Interviewer: The target is a DUF2188 domain-containing protein from Actinomycetes, possibly a single domain of it: MATSVTHEVWIELCSGGRAFVGQEIATRAEASAIANTWIRIARDEPDGMHETMTGSGIVVRGSAIVAVRVQKEVPRRPLAPPRDGSWL

The starting binder is a nanobody: QVQLQESGGGLVQAGSSLRLACAATGSIYSIPIAGWYRQAPGKQRGMVAIIDDEGNTSYADSVKGRFTISRDNAKNTVYLQMNSLKPEDTATYYCHAYIQTKRGGVYTPDGYWGQGTQVTVSS

Co-folded model of the target and the binder:
Amino acid sequence: MATSVTHEVWIELCSGGRAFVGQEIATRAEASAIANTWIRIARDEPDGMHETMTGSGIVVRGSAIVAVRVQKEVPRRPLAPPRDGSWL
Amino acid sequence: QVQLQESGGGLVQAGSSLRLACAATGSIYSIPIAGWYRQAPGKQRGMVAIIDDEGNTSYADSVKGRFTISRDNAKNTVYLQMNSLKPEDTATYYCHAYIQTKRGGVYTPDGYWGQGTQVTVSS
Repeated sequence: MATSVTHEVWIELCSGGRAFVGQEIATRAEASAIANTWIRIARDEPDGMHETMTGSGIVVRGSAIVAVRVQKEVPRRPLAPPRDGSWL
Repeated sequence: QVQLQESGGGLVQAGSSLRLACAATGSIYSIPIAGWYRQAPGKQRGMVAIIDDEGNTSYADSVKGRFTISRDNAKNTVYLQMNSLKPEDTATYYCHAYIQTKRGGVYTPDGYWGQGTQVTVSS
């Protein structure tokens, strides 16, 4: 059954790099809320230092963010419901 | 260290109301997203309601018009007002929040779950 669609959120950096800020997100509403958080970081916290996901080791300054994207993930076998860390 | 603590669950008759609360404590910079999820025995955990830090909400179809999510940012607390409860609402209700903490000058987001509170609705 390929009825479970998940979402991912990632940021594009002025360096040309990209980083995920959310993966395996069950609903579009949740993914949009995460994306809006990162849009506000880029707009309102240009000097703030933010790790992209817990444990990623990727720390970005708000001013380095040039785009935020929400994208549907390619579905795999039926996904477990959100547990710990699903929004990250 | 962040912890989420749910309260307000219980055993009630069909048609009753309950209000769940989820209090976040610890070194919290912000709570961009919070929500309530539920899991009944033998079912997968599912989203009930979410609220962002601008007040935008989203609800599962099964609870629209009966449940209301809200938040009190001064108390770092998220509420679920559950009206017109049905036996089908019986589940363990979990709070889940996307919370930024600050360590060493760096803001780090993570997802946090509460331990759950039981809601049982009898006919």

Where do they meet?

Designer: The nanobody's CDR1 and CDR2 loops lie against a target helix bearing A29, E30, A33, T37 and R40. CDR3 runs alongside target residues M49 to T54, pairing backbone to backbone with M49 and E51. Numbering is sequential along each chain, with no antibody scheme. Every structure and outcome here is computed rather than measured.

Interviewer: Is binding to the target diminished in the nanobody's Q100R variant?

Designer: No, it is predicted to be enhanced. In CDR3, glutamine hydrogen-bonds to target H50, whereas the longer, positive arginine forms a salt bridge with target E45. That pairing probably outweighs the backbone hydrogen bond lost between binder P109 and target T54 as the pose shifts. Q100R is carried forward.

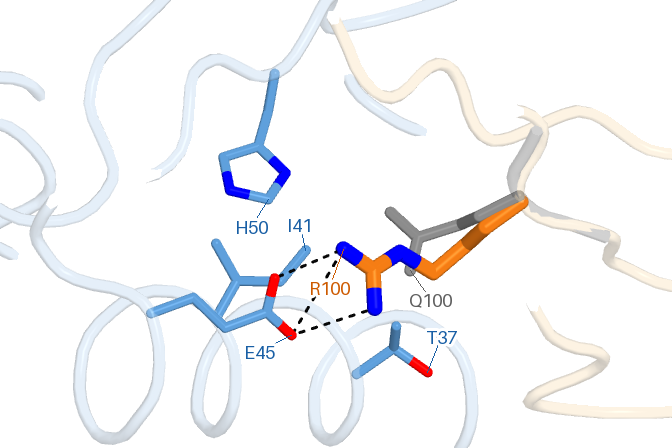
Q100R near target T37, I41, E45 and H50, with the old side chain gray, the new one orange and target residues blue. Here and below, any dashes link polar atoms that lie close in one sampled model; the discussion ignores those that don't recur across predictions.

Interviewer: If the best design so far acquires Y107D, which way does binding move?

Designer: Most likely far downward. This CDR3 tyrosine supplies the backbone pairing with target M49 and E51 and rests against H50. Aspartate keeps no lasting contact, and the nanobody shifts. A short acid may be poorly suited to the neighborhood of target E45.

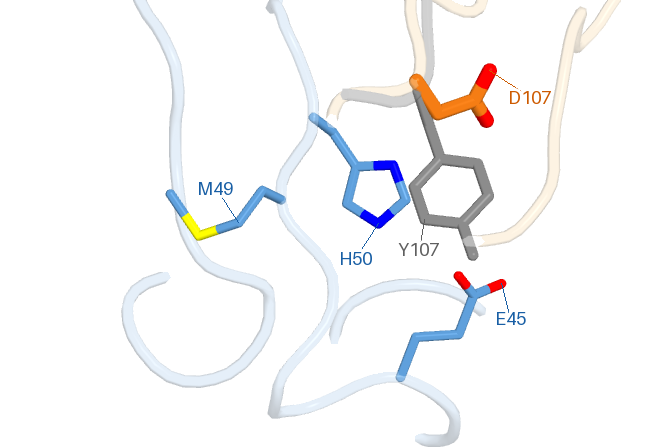
Y107D beside target E45, M49 and H50.

Interviewer: Does the V106W variant bind more tightly than the best design so far?

Designer: No, much less tightly, by prediction. In CDR3, valine nestles among target M49, E51 and V59, while tryptophan retains only E51. The pose moves, and binder Y107 loses its backbone bond to M49. The large ring seems not to fit.

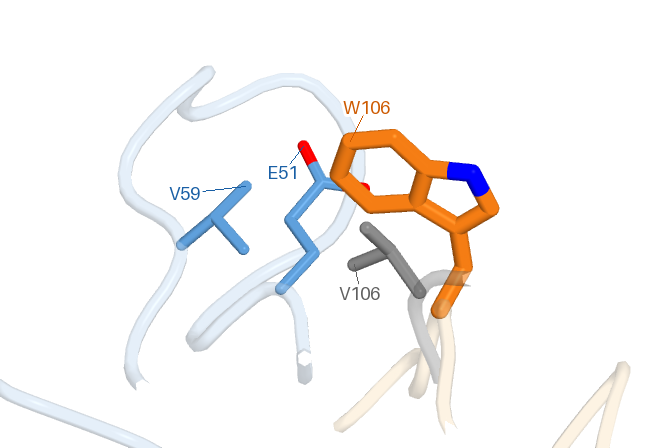
V106W near target E51 and V59, with the old binder laid onto the new pose.

Interviewer: Is the effect of R100L on affinity positive, negative or null?

Designer: Negative, as modelled. Leucine gives up the salt bridge to target E45 and finds no stable partner. Binder V106 and P109 gain some packing, but apparently too little to replace the charge pair, so arginine stays.

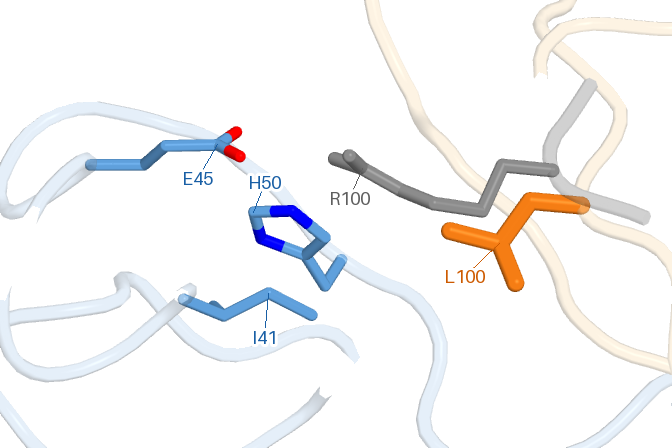
R100L with target I41, E45 and H50.

Interviewer: Is binding diminished with I33L?

Designer: No, predicted binding improves. This CDR1 residue goes from touching A33 and I34 on the target helix to touching only A33. Elsewhere, binder E54 settles against target R40, and binder P109 regains its bond to target T54. Leucine's different branching may let the nanobody seat better, though its own contacts don't explain the gain. I33L is kept.

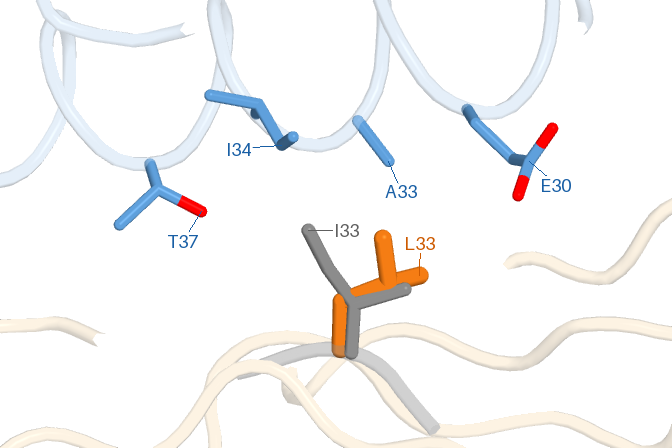
I33L facing target E30, A33, I34 and T37.

Interviewer: Suppose that design acquires D53F, E54D and V106S. Where does binding go?

Designer: Sharply downward, most likely. In CDR2, F53 loses the salt bridge to target R40, and the shorter D54 bridges to R40 but no longer to target R43. In CDR3, the small, polar S106 keeps target M49 but lets go of E51 and V59. Any of these could contribute.

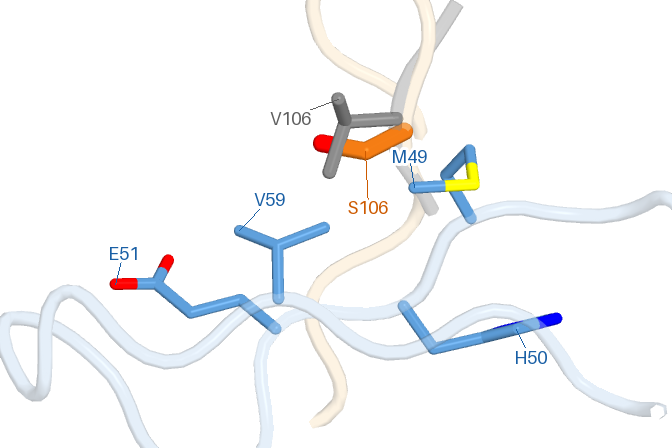
V106S among target M49, H50, E51 and V59.

Interviewer: Does Y107E bind more tightly than the best design so far?

Designer: No, it is expected to bind far less tightly. Glutamate only grazes target E51 and T54, and the backbone pairing disappears. In the shifted pose, binder D52 gains a salt bridge to target R40, but binder Y98 loses target T37 and W38. The longer acid fails much as aspartate does.

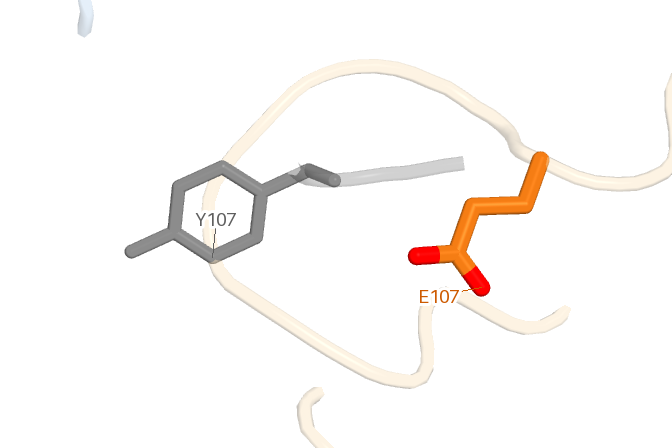
Y107E, with the old binder laid onto the new pose and no target residue close enough to draw.

Interviewer: Is the combined effect of V106I, Y107K and D110G positive, negative or null?

Designer: About null for predicted affinity. Binder I106 still lies against target M49 and V59. Binder K107 preserves the backbone pairing and adds a salt bridge to target E45, while G110, also in CDR3, gives up a hydrogen bond to target T54. The pose shifts, and gains and losses may cancel. This design is not adopted.

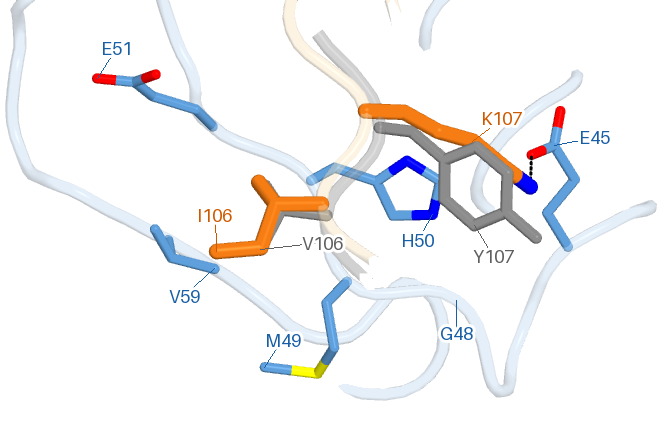
V106I and Y107K with target E45, M49, H50, E51 and V59.

Interviewer: Is binding diminished with D53N, E54D and P109N?

Designer: Yes, the prediction has it diminished. The binder's neutral N53 loses the salt bridge to target R40, and D54 again misses target R43. In CDR3, N109 trades the bond to target T54 for contact with W38 and a bond to the E51 backbone. Weaker charge pairing is a plausible cause, but it isn't isolated.

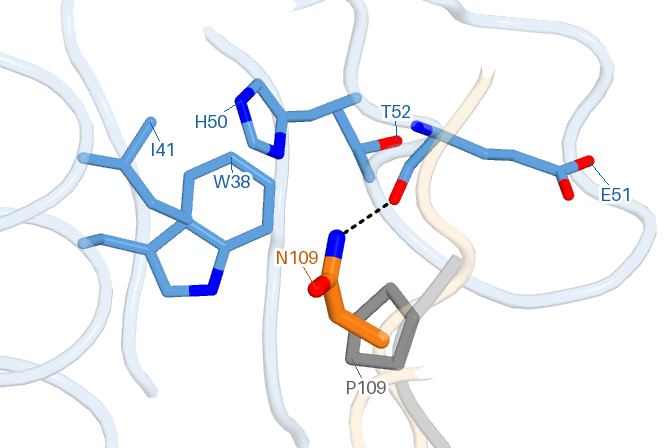
P109N near target W38, I41, H50, E51 and T52.

Interviewer: If the best design so far takes on Y107S, which direction does binding move?

Designer: Steeply downward, in the prediction. Serine holds no steady contact, the pose changes, and binder Y98 and V106 lose contacts too. Although the pairing with target M49 and E51 uses backbone atoms, the side chain seems to help hold that backbone in place.

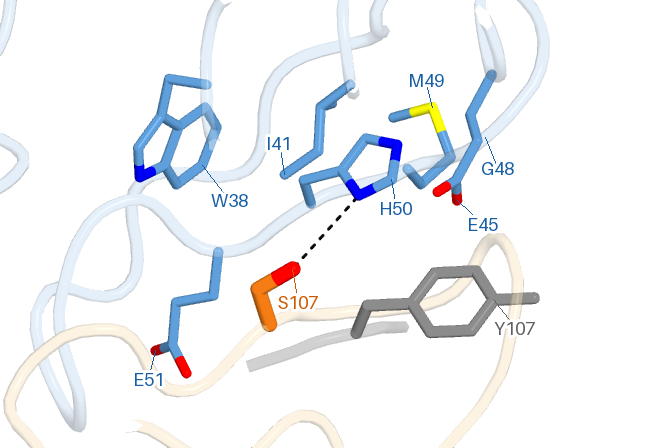
Y107S with target W38, I41, E45, M49, H50 and E51.

Interviewer: Does a design with P32T, E54L and R100W bind more tightly?

Designer: No, less tightly, as computed. In CDR1, T32 still meets target T37. Binder L54 loses the salt bridges to target R40 and R43. Binder W100 spreads over target T37, W38, I41 and H50 but forfeits the bridge to E45. The added packing may not repay the lost charge pairs, though no single change can be blamed.

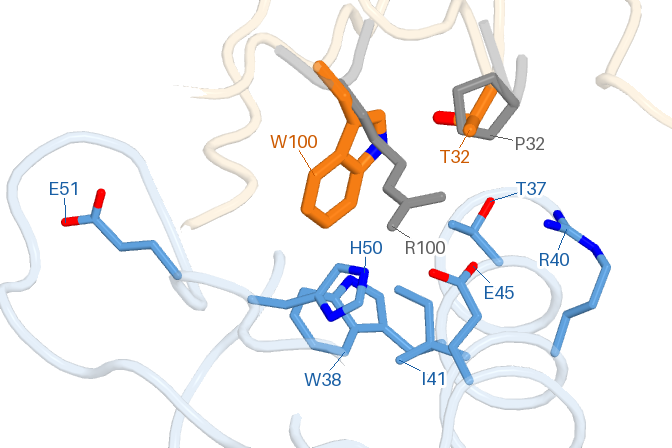
R100W and P32T with target T37, W38, R40, I41, E45 and H50.

Interviewer: Is the effect of I50W on affinity positive, negative or null?

Designer: Predicted to be negative. This CDR2 isoleucine sits against target A29 and E30. Tryptophan touches only A29, and binder P109 loses its bond to target T54. There may be little room for a bulky ring against the helix.

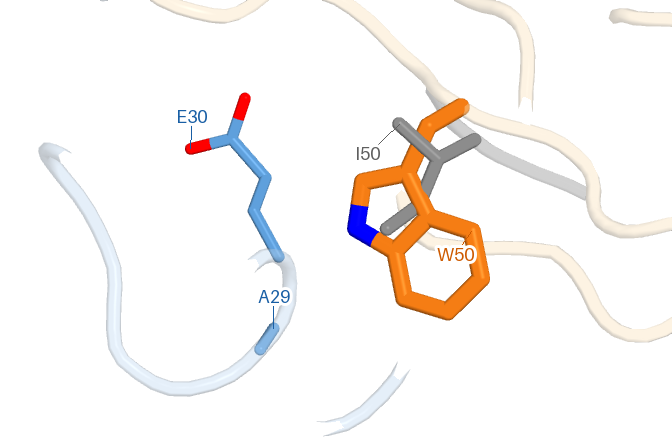
I50W beside target A29 and E30.

Interviewer: Is binding diminished in the P32S variant?

Designer: Yes, modelled binding is greatly diminished. Proline leans on target T37, which serine scarcely reaches, and binder R100 loses contact with target I41. Those modest losses don't fully explain the drop. Proline's rigid ring may also help shape CDR1.

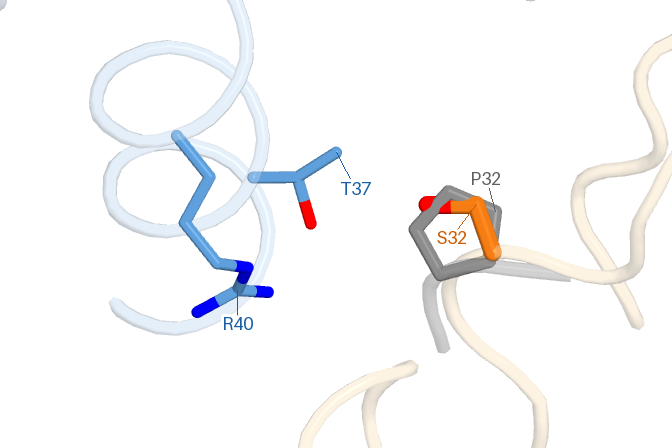
P32S near target T37 and R40.

Interviewer: Imagine adding Y107R. Which way does binding go?

Designer: Far downward, most likely. Arginine ends up against target T54 in a shifted pose, without the backbone pairing, and binder Y98 and V106 lose contacts. Positive charge alone is evidently not enough here.

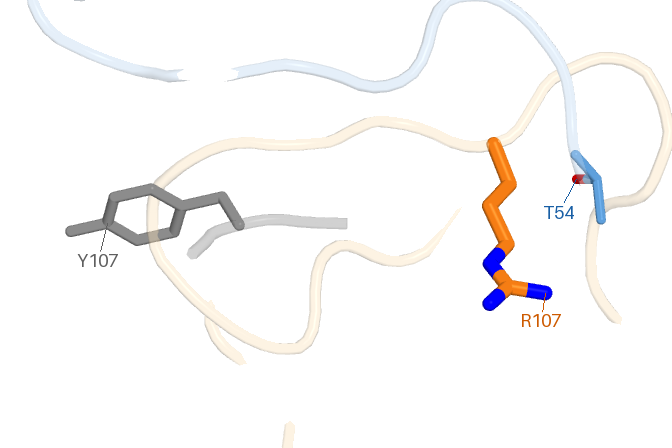
Y107R near target T54, with the old binder laid onto the new pose.

Interviewer: Does V106T bind more tightly than the best design so far?

Designer: No, much less tightly, according to the prediction. Threonine loses target M49 and V59 and only brushes E51. The pose moves, and binder Y98 and R100 lose their hydrogen bonds to target W38 and H50. Threonine is shaped like valine but has a hydroxyl in place of a methyl, so this patch appears to need a nonpolar partner.

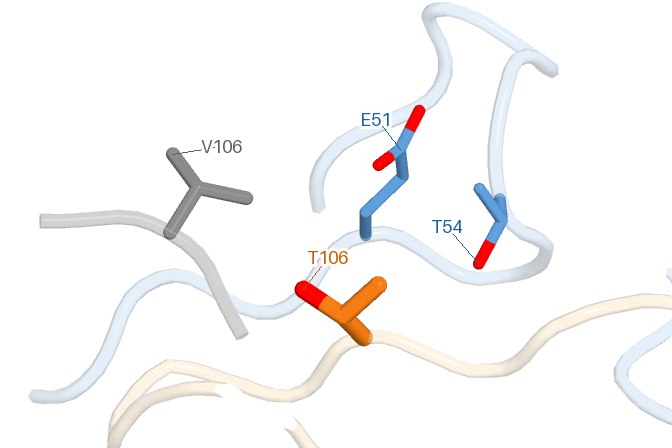
V106T near target E51 and T54, with the old binder laid onto the new pose.

Interviewer: Taken together, are Y107K, D110G and G111L positive, negative or null?

Designer: Positive for predicted affinity. Binder K107 again keeps the backbone pairing and bridges to target E45, while G110 largely releases target T54. Binder L111 reaches target I25, a hydrophobic contact that glycine lacks. The earlier design with K107 and G110 comes out level, which suggests leucine helps, but it also carries V106I, so the credit is uncertain. All three changes are kept.

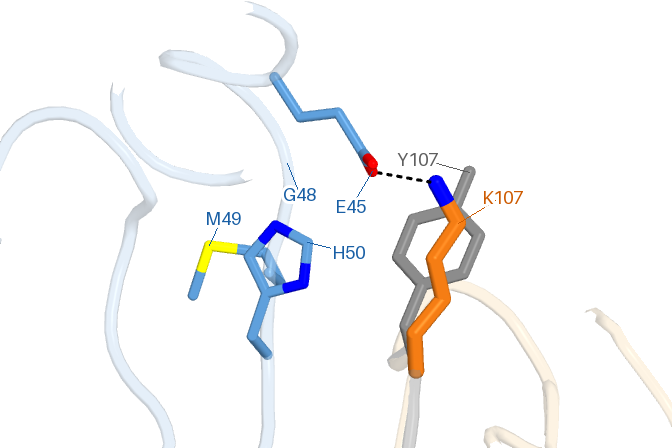
Y107K beside target E45, G48, M49 and H50.

Interviewer: Is binding diminished with S58N?

Designer: No, it is predicted to stay about the same. In CDR2, asparagine rests against target A29, which serine only skims. The extra contact brings no clear benefit, so serine stays.

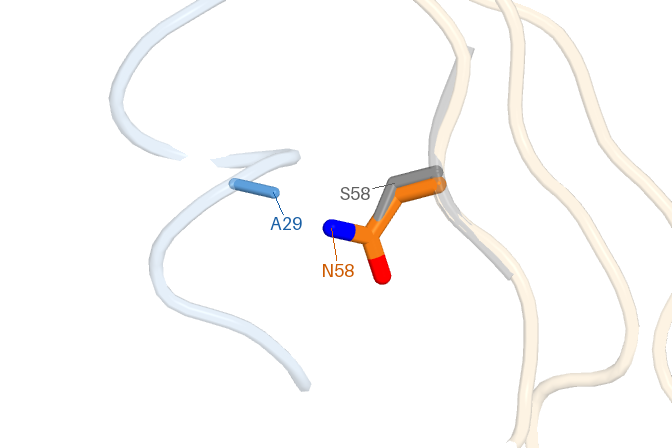
S58N next to target A29.

Interviewer: Which design is best overall?

Designer: The one carrying I33L, Q100R, Y107K, D110G and G111L. It is predicted to bind far better than the start, with a confidently modelled interface: QVQLQESGGGLVQAGSSLRLACAATGSIYSIPLAGWYRQAPGKQRGMVAIIDDEGNTSYADSVKGRFTISRDNAKNTVYLQMNSLKPEDTATYYCHAYIRTKRGGVKTPGLYWGQGTQVTVSS

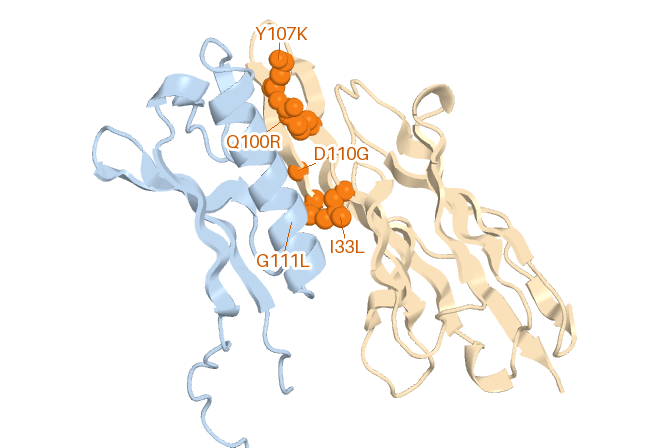
The final complex, with the target pale blue, the binder pale orange and side chains that differ from the start as orange spheres.

Interviewer: What does this target want from a binder?

Designer: The predictions favor a CDR3 whose backbone stays paired with target M49 and E51. On the binder, that goes with a compact nonpolar residue at 106, such as valine, and with tyrosine at 107, or lysine, which is seen only alongside G110 and another change. They favor arginine at 100 facing target E45, and possibly leucine at 111 against target I25.

Along the target helix, they favor binder proline at 32, leucine at 33 and isoleucine at 50. Acids at 53 and 54 suit target R40, though that evidence comes from combined changes.

They argue against tryptophan at binder positions 50 or 106, polar residues at 106, serine at 32, leucine at 100, and a lone change to an acid, serine or arginine at 107.